Q: The target is a DUF6894 domain-containing protein from Bosea.

Target sequence: MPKYRFMTDDGDTLDLNPDWLDFPDDKAAIREAQRALADMARDSLPDGPHRVMRVVVEVVGGGVVYQASLEFNGEASSDMRAKANAGFAHGNGKLT

Starting nanobody, numbered sequentially: EVQLVESGGGLVQAGGSLRLSCVASGITIEGHALAWYRQPPGNERDWVATIYEEEKYYADSVKGRFTVSRDNAKNTLYLQMNSLEPEDTATYYCWDFQEFIWGQGTLVTVSS

Backbone model:
């Protein structure tokens, strides 16, 4: 079987020299990388307002065959309120 | 704009040495994982070496002959290639893991 490795960044820790693993083809390895990204998101969120998670699939003798990232952007109600108040600092659009 | 630009390639006889450089612009390389890949004529790109902070990793085919390093003040990645063999003939590319960007490559030709 061709040998693949999955270099990852979960937003905290980079794994840049993982073990090589057997997969039947690129399609199977890419599917596993996509699953790994989903697992990172499940395990890492909601740790802060912004996070980028990355996976790169490499095959022996063929280099990088796939790269993907997930970017998380989140806001709590307190942050949204602060932005709304800053926007109203240029003009008060509220009438009560 | 983020760019990586390789230089230092050329023609060298077997047993010789070359030092490749990769200058980054639009990013600061400190804190980035950077790598060298090579593409032999008619083949795919293949991993050569990676550097991240103090961590350095090498493909088995280049271990003991090649050394990856960087100079954060010059925003530059290096590859020192010693004991060159004809099989090292390739276009060498630098790559940034976080930015998913490649340089344009520099050609190394090793003659017997």
């Amino acid at each position: 079987m061709p040998k693949y490795r999955f270099m990852t960044d979960d937003g905290d820790t980079l794994d840049l020299n993982p073990d090589w693993l057997d997969f039947p083809d690129d399609k199977a390895a890419i599917r596993e990388a996509q699953r790994a990204l989903a697992d990172m998101a499940r395990d890492s969120l909601p740790d802060g307002p912004h996070r980028v998670m990355r996976v790169v699939v490499e095959v022996v003798g063929g280099g990088v065959v796939y790269q993907a990232s997930l970017e998380f952007n989140g806001e709590a109600s307190s942050d949204m309120r602060a932005k709304a108040n800053a926007g109203f600092a240029h003009g008060n659009g509220k009438l009560t | 704009e983020v760019q990586l630009v390789e230089s230092g390639g050329g023609l060298v006889q077997a047993g010789g040495s070359l030092r490749l450089s990769c200058v980054a612009s639009g990013i600061t390389i400190e804190g980035h994982a950077l790598a060298w890949y090579r593409q032999p004529p008619g083949n795919e790109r293949d991993w050569v070496a990676t550097i991240y902070e103090e961590e350095k990793y090498y493909a088995d085919s280049v271990k003991g002959r090649f050394t990856v390093s960087r100079d954060n003040a010059k925003n530059t990645l290096y590859l020192q290639m010693n004991s060159l063999e004809p099989e090292d003939t390739a276009t060498y590319y630098c790559w940034d893991f976080q930015e998913f960007i490649w340089g344009q490559g520099t050609l190394v030709t090793v003659s017997s």

All structures and binding effects here are computed by a model rather than measured.

What does F100Y, in the binder's CDR3, do?

A: It is predicted to weaken binding greatly. F100 lies against the target's R54, V56, Q67, A68 and S69, all on strands. Tyrosine adds only a hydroxyl, which may lack room or a partner there, but the mutant has no reliable bound structure to check.

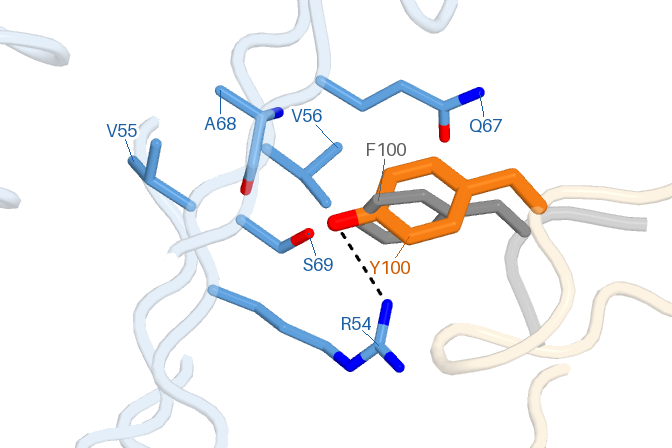
F100Y beside target R54, V56 and Q67 to S69, with the old side chain gray, the new one orange and target residues blue. Here and below, any dashes link polar atoms that lie close in one sampled model; only those that persist from model to model count as bonds in the text.

Q: What about Y57K, in CDR2?

A: This mutant is predicted to bind far more weakly than the start. Y57 touches the target's N17, while the lysine's position is uncertain. Trading a ring for a flexible, positively charged chain may cost that packing.

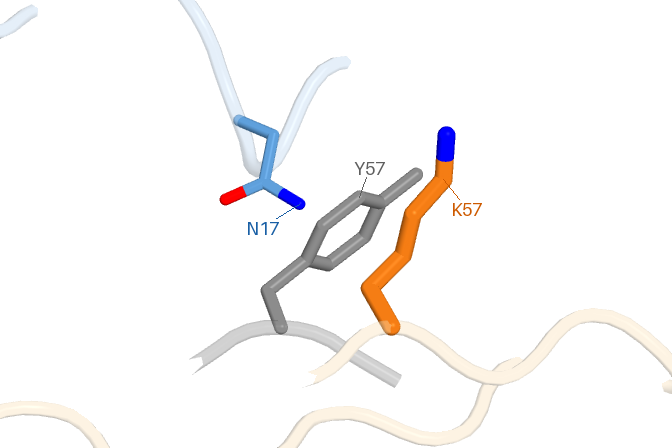
Y57K with target N17.

Q: How does F97L, in CDR3, fare?

A: It is predicted to weaken binding sharply. F97 spans the target's M7, T8, D9, L14, L16, R54 and V56. The mutant cannot be placed with confidence, but leucine, though hydrophobic, is probably too small to cover that patch.

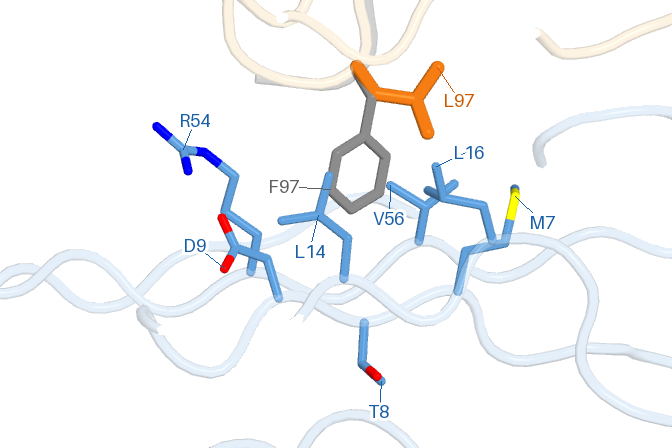
F97L overlaid on the earlier design's pose, with target M7 to D9, L14, L16, R54 and V56.

Q: And A33L, in CDR1?

A: A large loss of binding is predicted. The methyl group of A33 already meets the target's L16, so leucine may crowd the spot, although no dependable structure shows this.

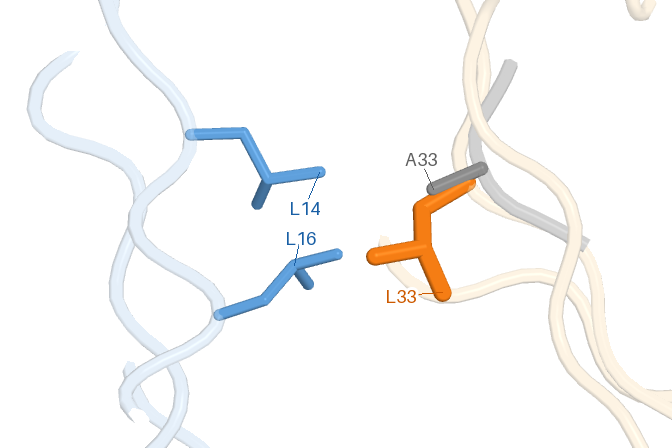
A33L with target L14 and L16.

Q: What happens with Q98Y, in CDR3?

A: It is predicted to weaken binding. Q98 rests against the target's R54 and makes a backbone hydrogen bond to it. Tyrosine keeps the packing but loses the bond. The binder's F97 also loses target T8, and F100 loses target S69, suggesting that the ring shifts the loop.

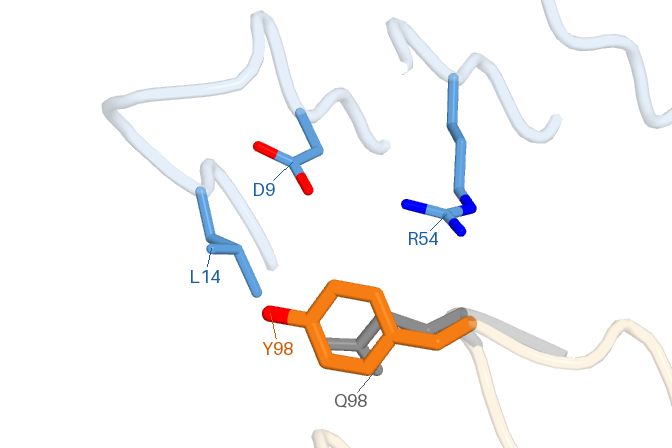
Q98Y with target D9, L14 and R54.

Q: What does Y57D do?

A: It is predicted to weaken binding severely, so the start remains the running best. No trustworthy contacts emerge to replace the tyrosine's with target N17. Since lysine also fares badly, charge of either sign seems unwelcome here.

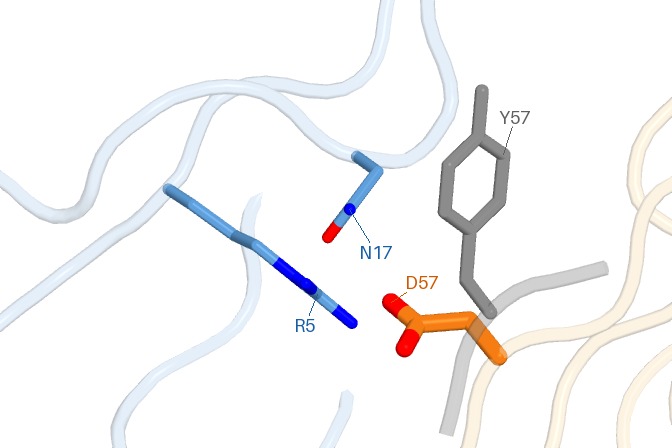
Y57D with target R5 and N17.

Q: And Y57L?

A: This substitution is predicted to strengthen binding, and the mutant becomes the running best. Where tyrosine touches the target's N17, leucine meets L16 and P18, nonpolar loop residues that plausibly suit a hydrophobic side chain.

Other contacts move too. The binder's A33 switches from target L16 to L14, its E55 reaches L16, and its W47 exchanges target E58 for W20. The binder's D46 is also no longer close to E58, which may ease repulsion between the two acids. The gain could come from this wider adjustment as much as from leucine's own contacts.

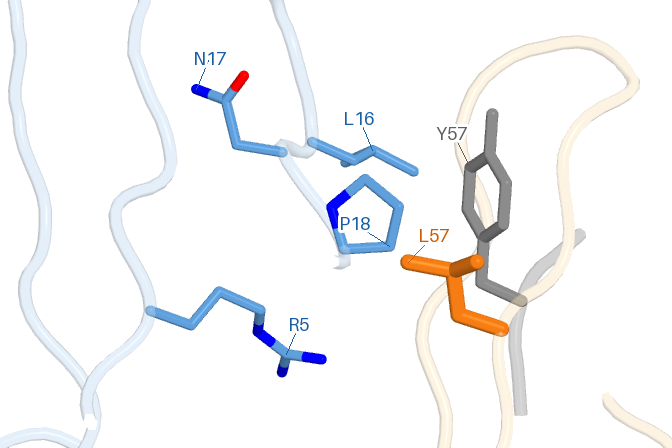
Y57L with target R5, L16, N17 and P18.

Q: With L57 in place, what does E55M in CDR2 do?

A: It is predicted to weaken binding greatly. E55 lies against the target's L16, which might seem a good neighbor for methionine. That contact does not explain the result, and the mutant's bound arrangement is unresolved.

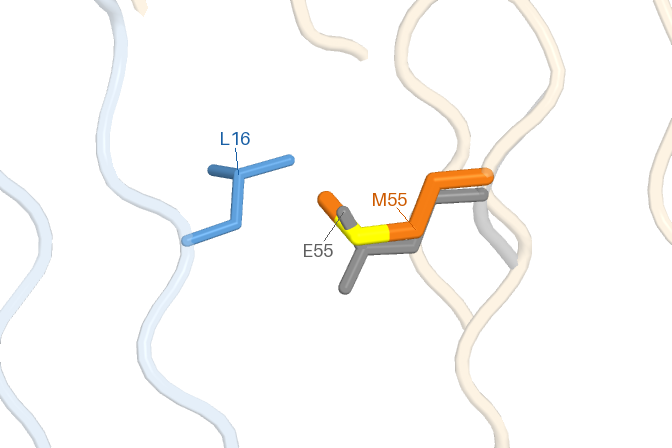
E55M with target L16.

Q: How about F100G?

A: Predicted binding falls far below the running best, with no convincing placement on the target. Glycine removes the ring that covers the target's R54, V56 and Q67 to S69, and its flexibility may also loosen CDR3.

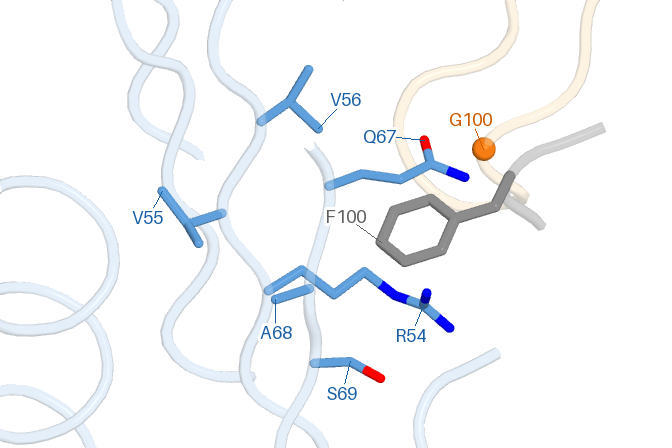
F100G with target R54 to V56 and Q67 to S69.

Q: What is the effect of W95I, in CDR3?

A: It is predicted to weaken binding by a wide margin. In the running best, W95 touches the target's M7, V56 and V64. The new contacts are uncertain, but short, branched isoleucine probably cannot reach across this hydrophobic surface as a flat ring does.

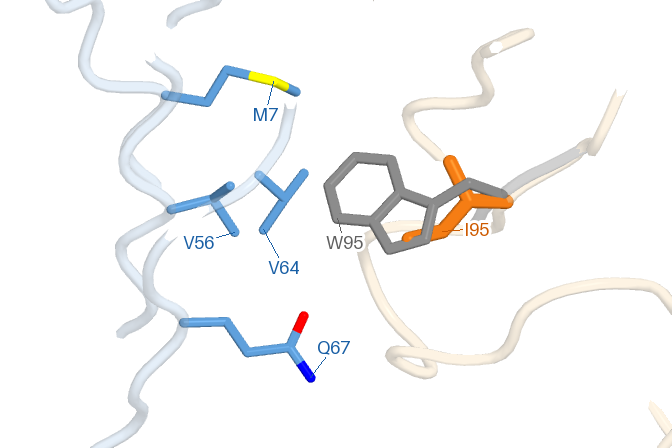
W95I overlaid on the earlier design's pose, with target M7, V56, V64 and Q67.

Q: And L57P?

A: The mutant is expected to bind much more weakly. Leucine sits against the target's L16 and P18, whereas proline yields no reliable complex. Proline restricts the backbone and lacks an amide hydrogen, so it may distort this part of CDR2 despite being nonpolar.

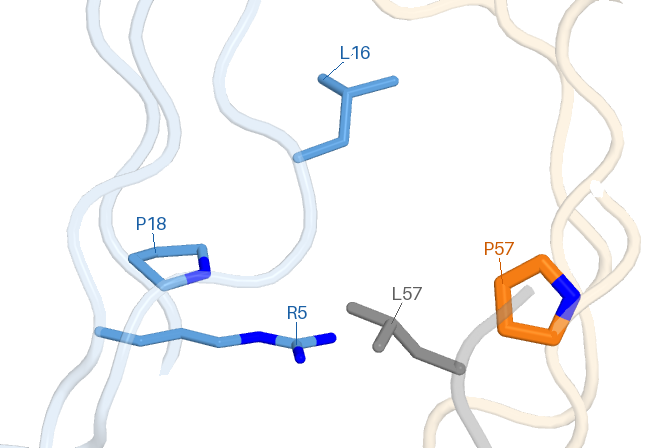
L57P with target R5, L16 and P18.

Q: What does Q98V do?

A: It is predicted to weaken binding sharply. Q98 has both packing and a backbone hydrogen bond with the target's R54. Valine branches next to the backbone and may disfavor the loop shape these need, though its own contacts cannot be assigned.

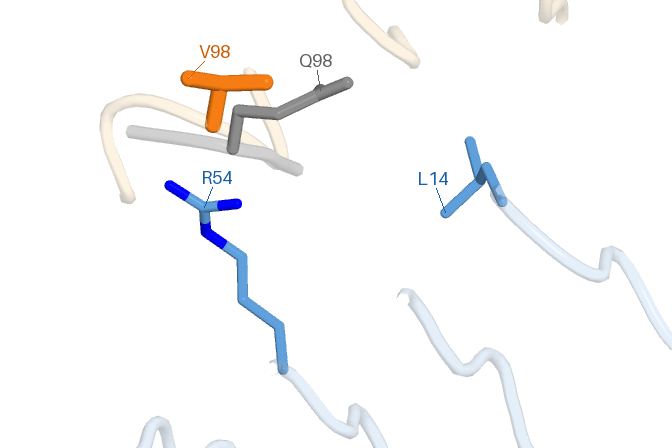
Q98V with target L14 and R54.

Q: And Q98N?

A: This too brings a large predicted loss and leaves the binding geometry unclear. Asparagine keeps the amide but is one carbon shorter, so glutamine's reach along the target's R54 may matter as well as its polarity.

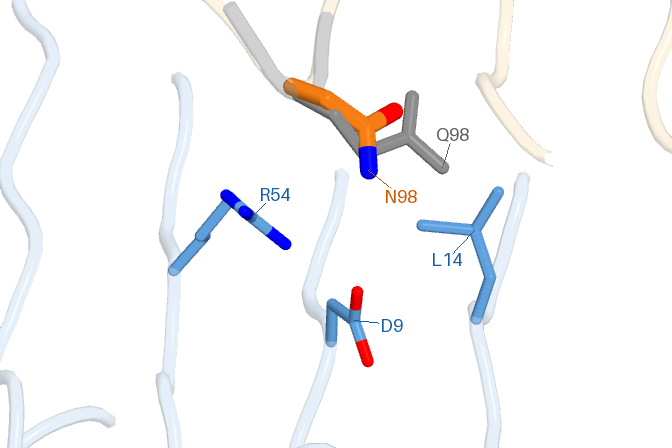
Q98N with target D9, L14 and R54.

Q: How does W95Y fare?

A: It is predicted to strengthen binding, and it joins Y57L in the running best. Tyrosine gives up tryptophan's contact with target M7, keeps V56 and V64, and adds a hydrogen bond to Q67. A ring with a polar tip appears to suit this hydrophobic patch edged by an amide. Meanwhile the binder's F97 gains target E58 and loses T8, D9 and L14, so the new bond may not be the whole reason.

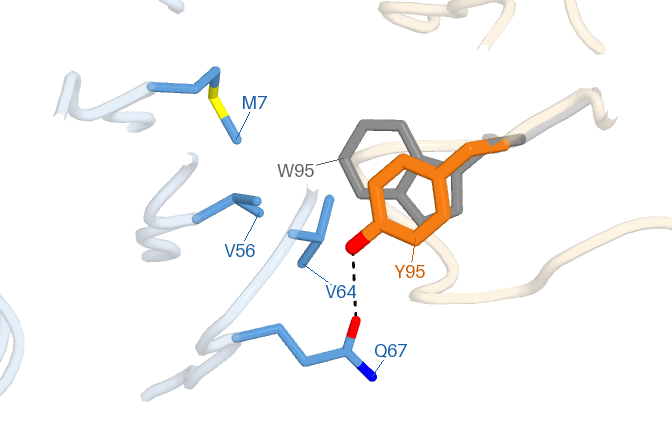
W95Y with target M7, V56, V64 and Q67.

Q: What about L57Y, restoring the starting residue?

A: Predicted binding is essentially unchanged, and the running best keeps leucine. Tyrosine now touches the same target residues, L16 and P18, and the binder's Q98 gains target L14. Leucine's earlier advantage thus seems to depend on context: with Y95 present, either residue serves.

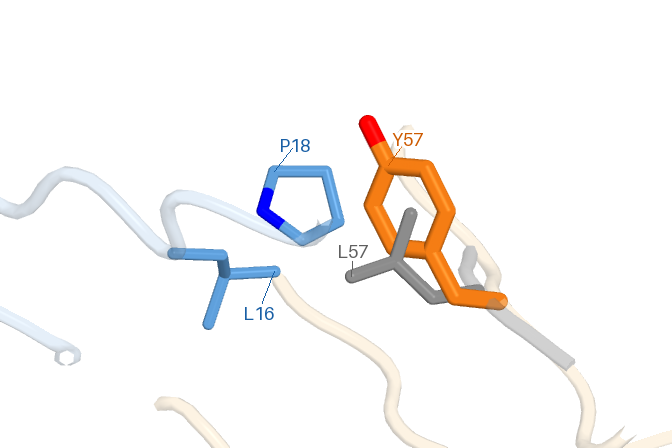
L57Y with target L16 and P18.

Q: What does F100M do?

A: It is predicted to weaken binding and is not kept. Methionine preserves the packing with target Q67, A68 and S69, and the backbone hydrogen bond that F100 now makes to Q67. However, it loses R54 and V56, and the binder's F97 loses target E58. A slender chain apparently cannot bridge the two strands as the ring does.

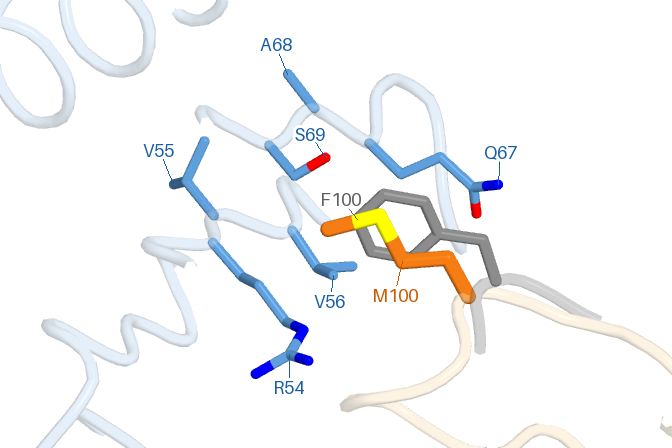
F100M with target R54 to V56 and Q67 to S69.

Q: Which design is best overall?

A: It is Y57L+W95Y, predicted to bind far more strongly than the start, with a confidently modelled interface.

Final sequence: EVQLVESGGGLVQAGGSLRLSCVASGITIEGHALAWYRQPPGNERDWVATIYEEEKLYADSVKGRFTVSRDNAKNTLYLQMNSLEPEDTATYYCYDFQEFIWGQGTLVTVSS

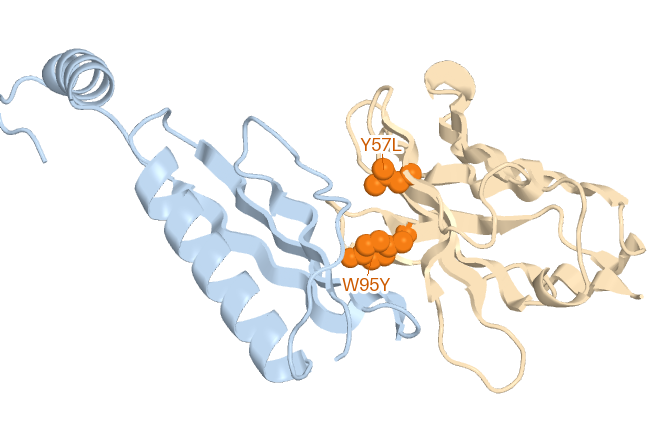
The final complex, with the target pale blue, the binder pale orange and the Y57L+W95Y side chains as orange spheres.

Q: What does this target want from a binder?

A: The predictions favor aromatic CDR3 side chains around the target's V56. They prefer tyrosine at binder position 95, reaching target V64 and hydrogen bonding to Q67, phenylalanine at 97, against M7 and E58, and phenylalanine at 100, spanning R54 and Q67 to S69. Glutamine is the best residue tried at 98, beside target R54. At 57, leucine suits the target's L16 and P18, as does tyrosine when Y95 is present.

The binder's framework also contributes, though no mutant tests it: Y37, R45 and D46 form modelled hydrogen bonds to target E58, G63 and G61, respectively.

The predictions argue against losing the rings at 95, 97 or 100, adding a hydroxyl at 100, or placing a charge or proline at 57. They also favor keeping A33 and E55 over leucine and methionine, so a hydrophobic neighbor on the target is not enough reason to make a side chain more hydrophobic.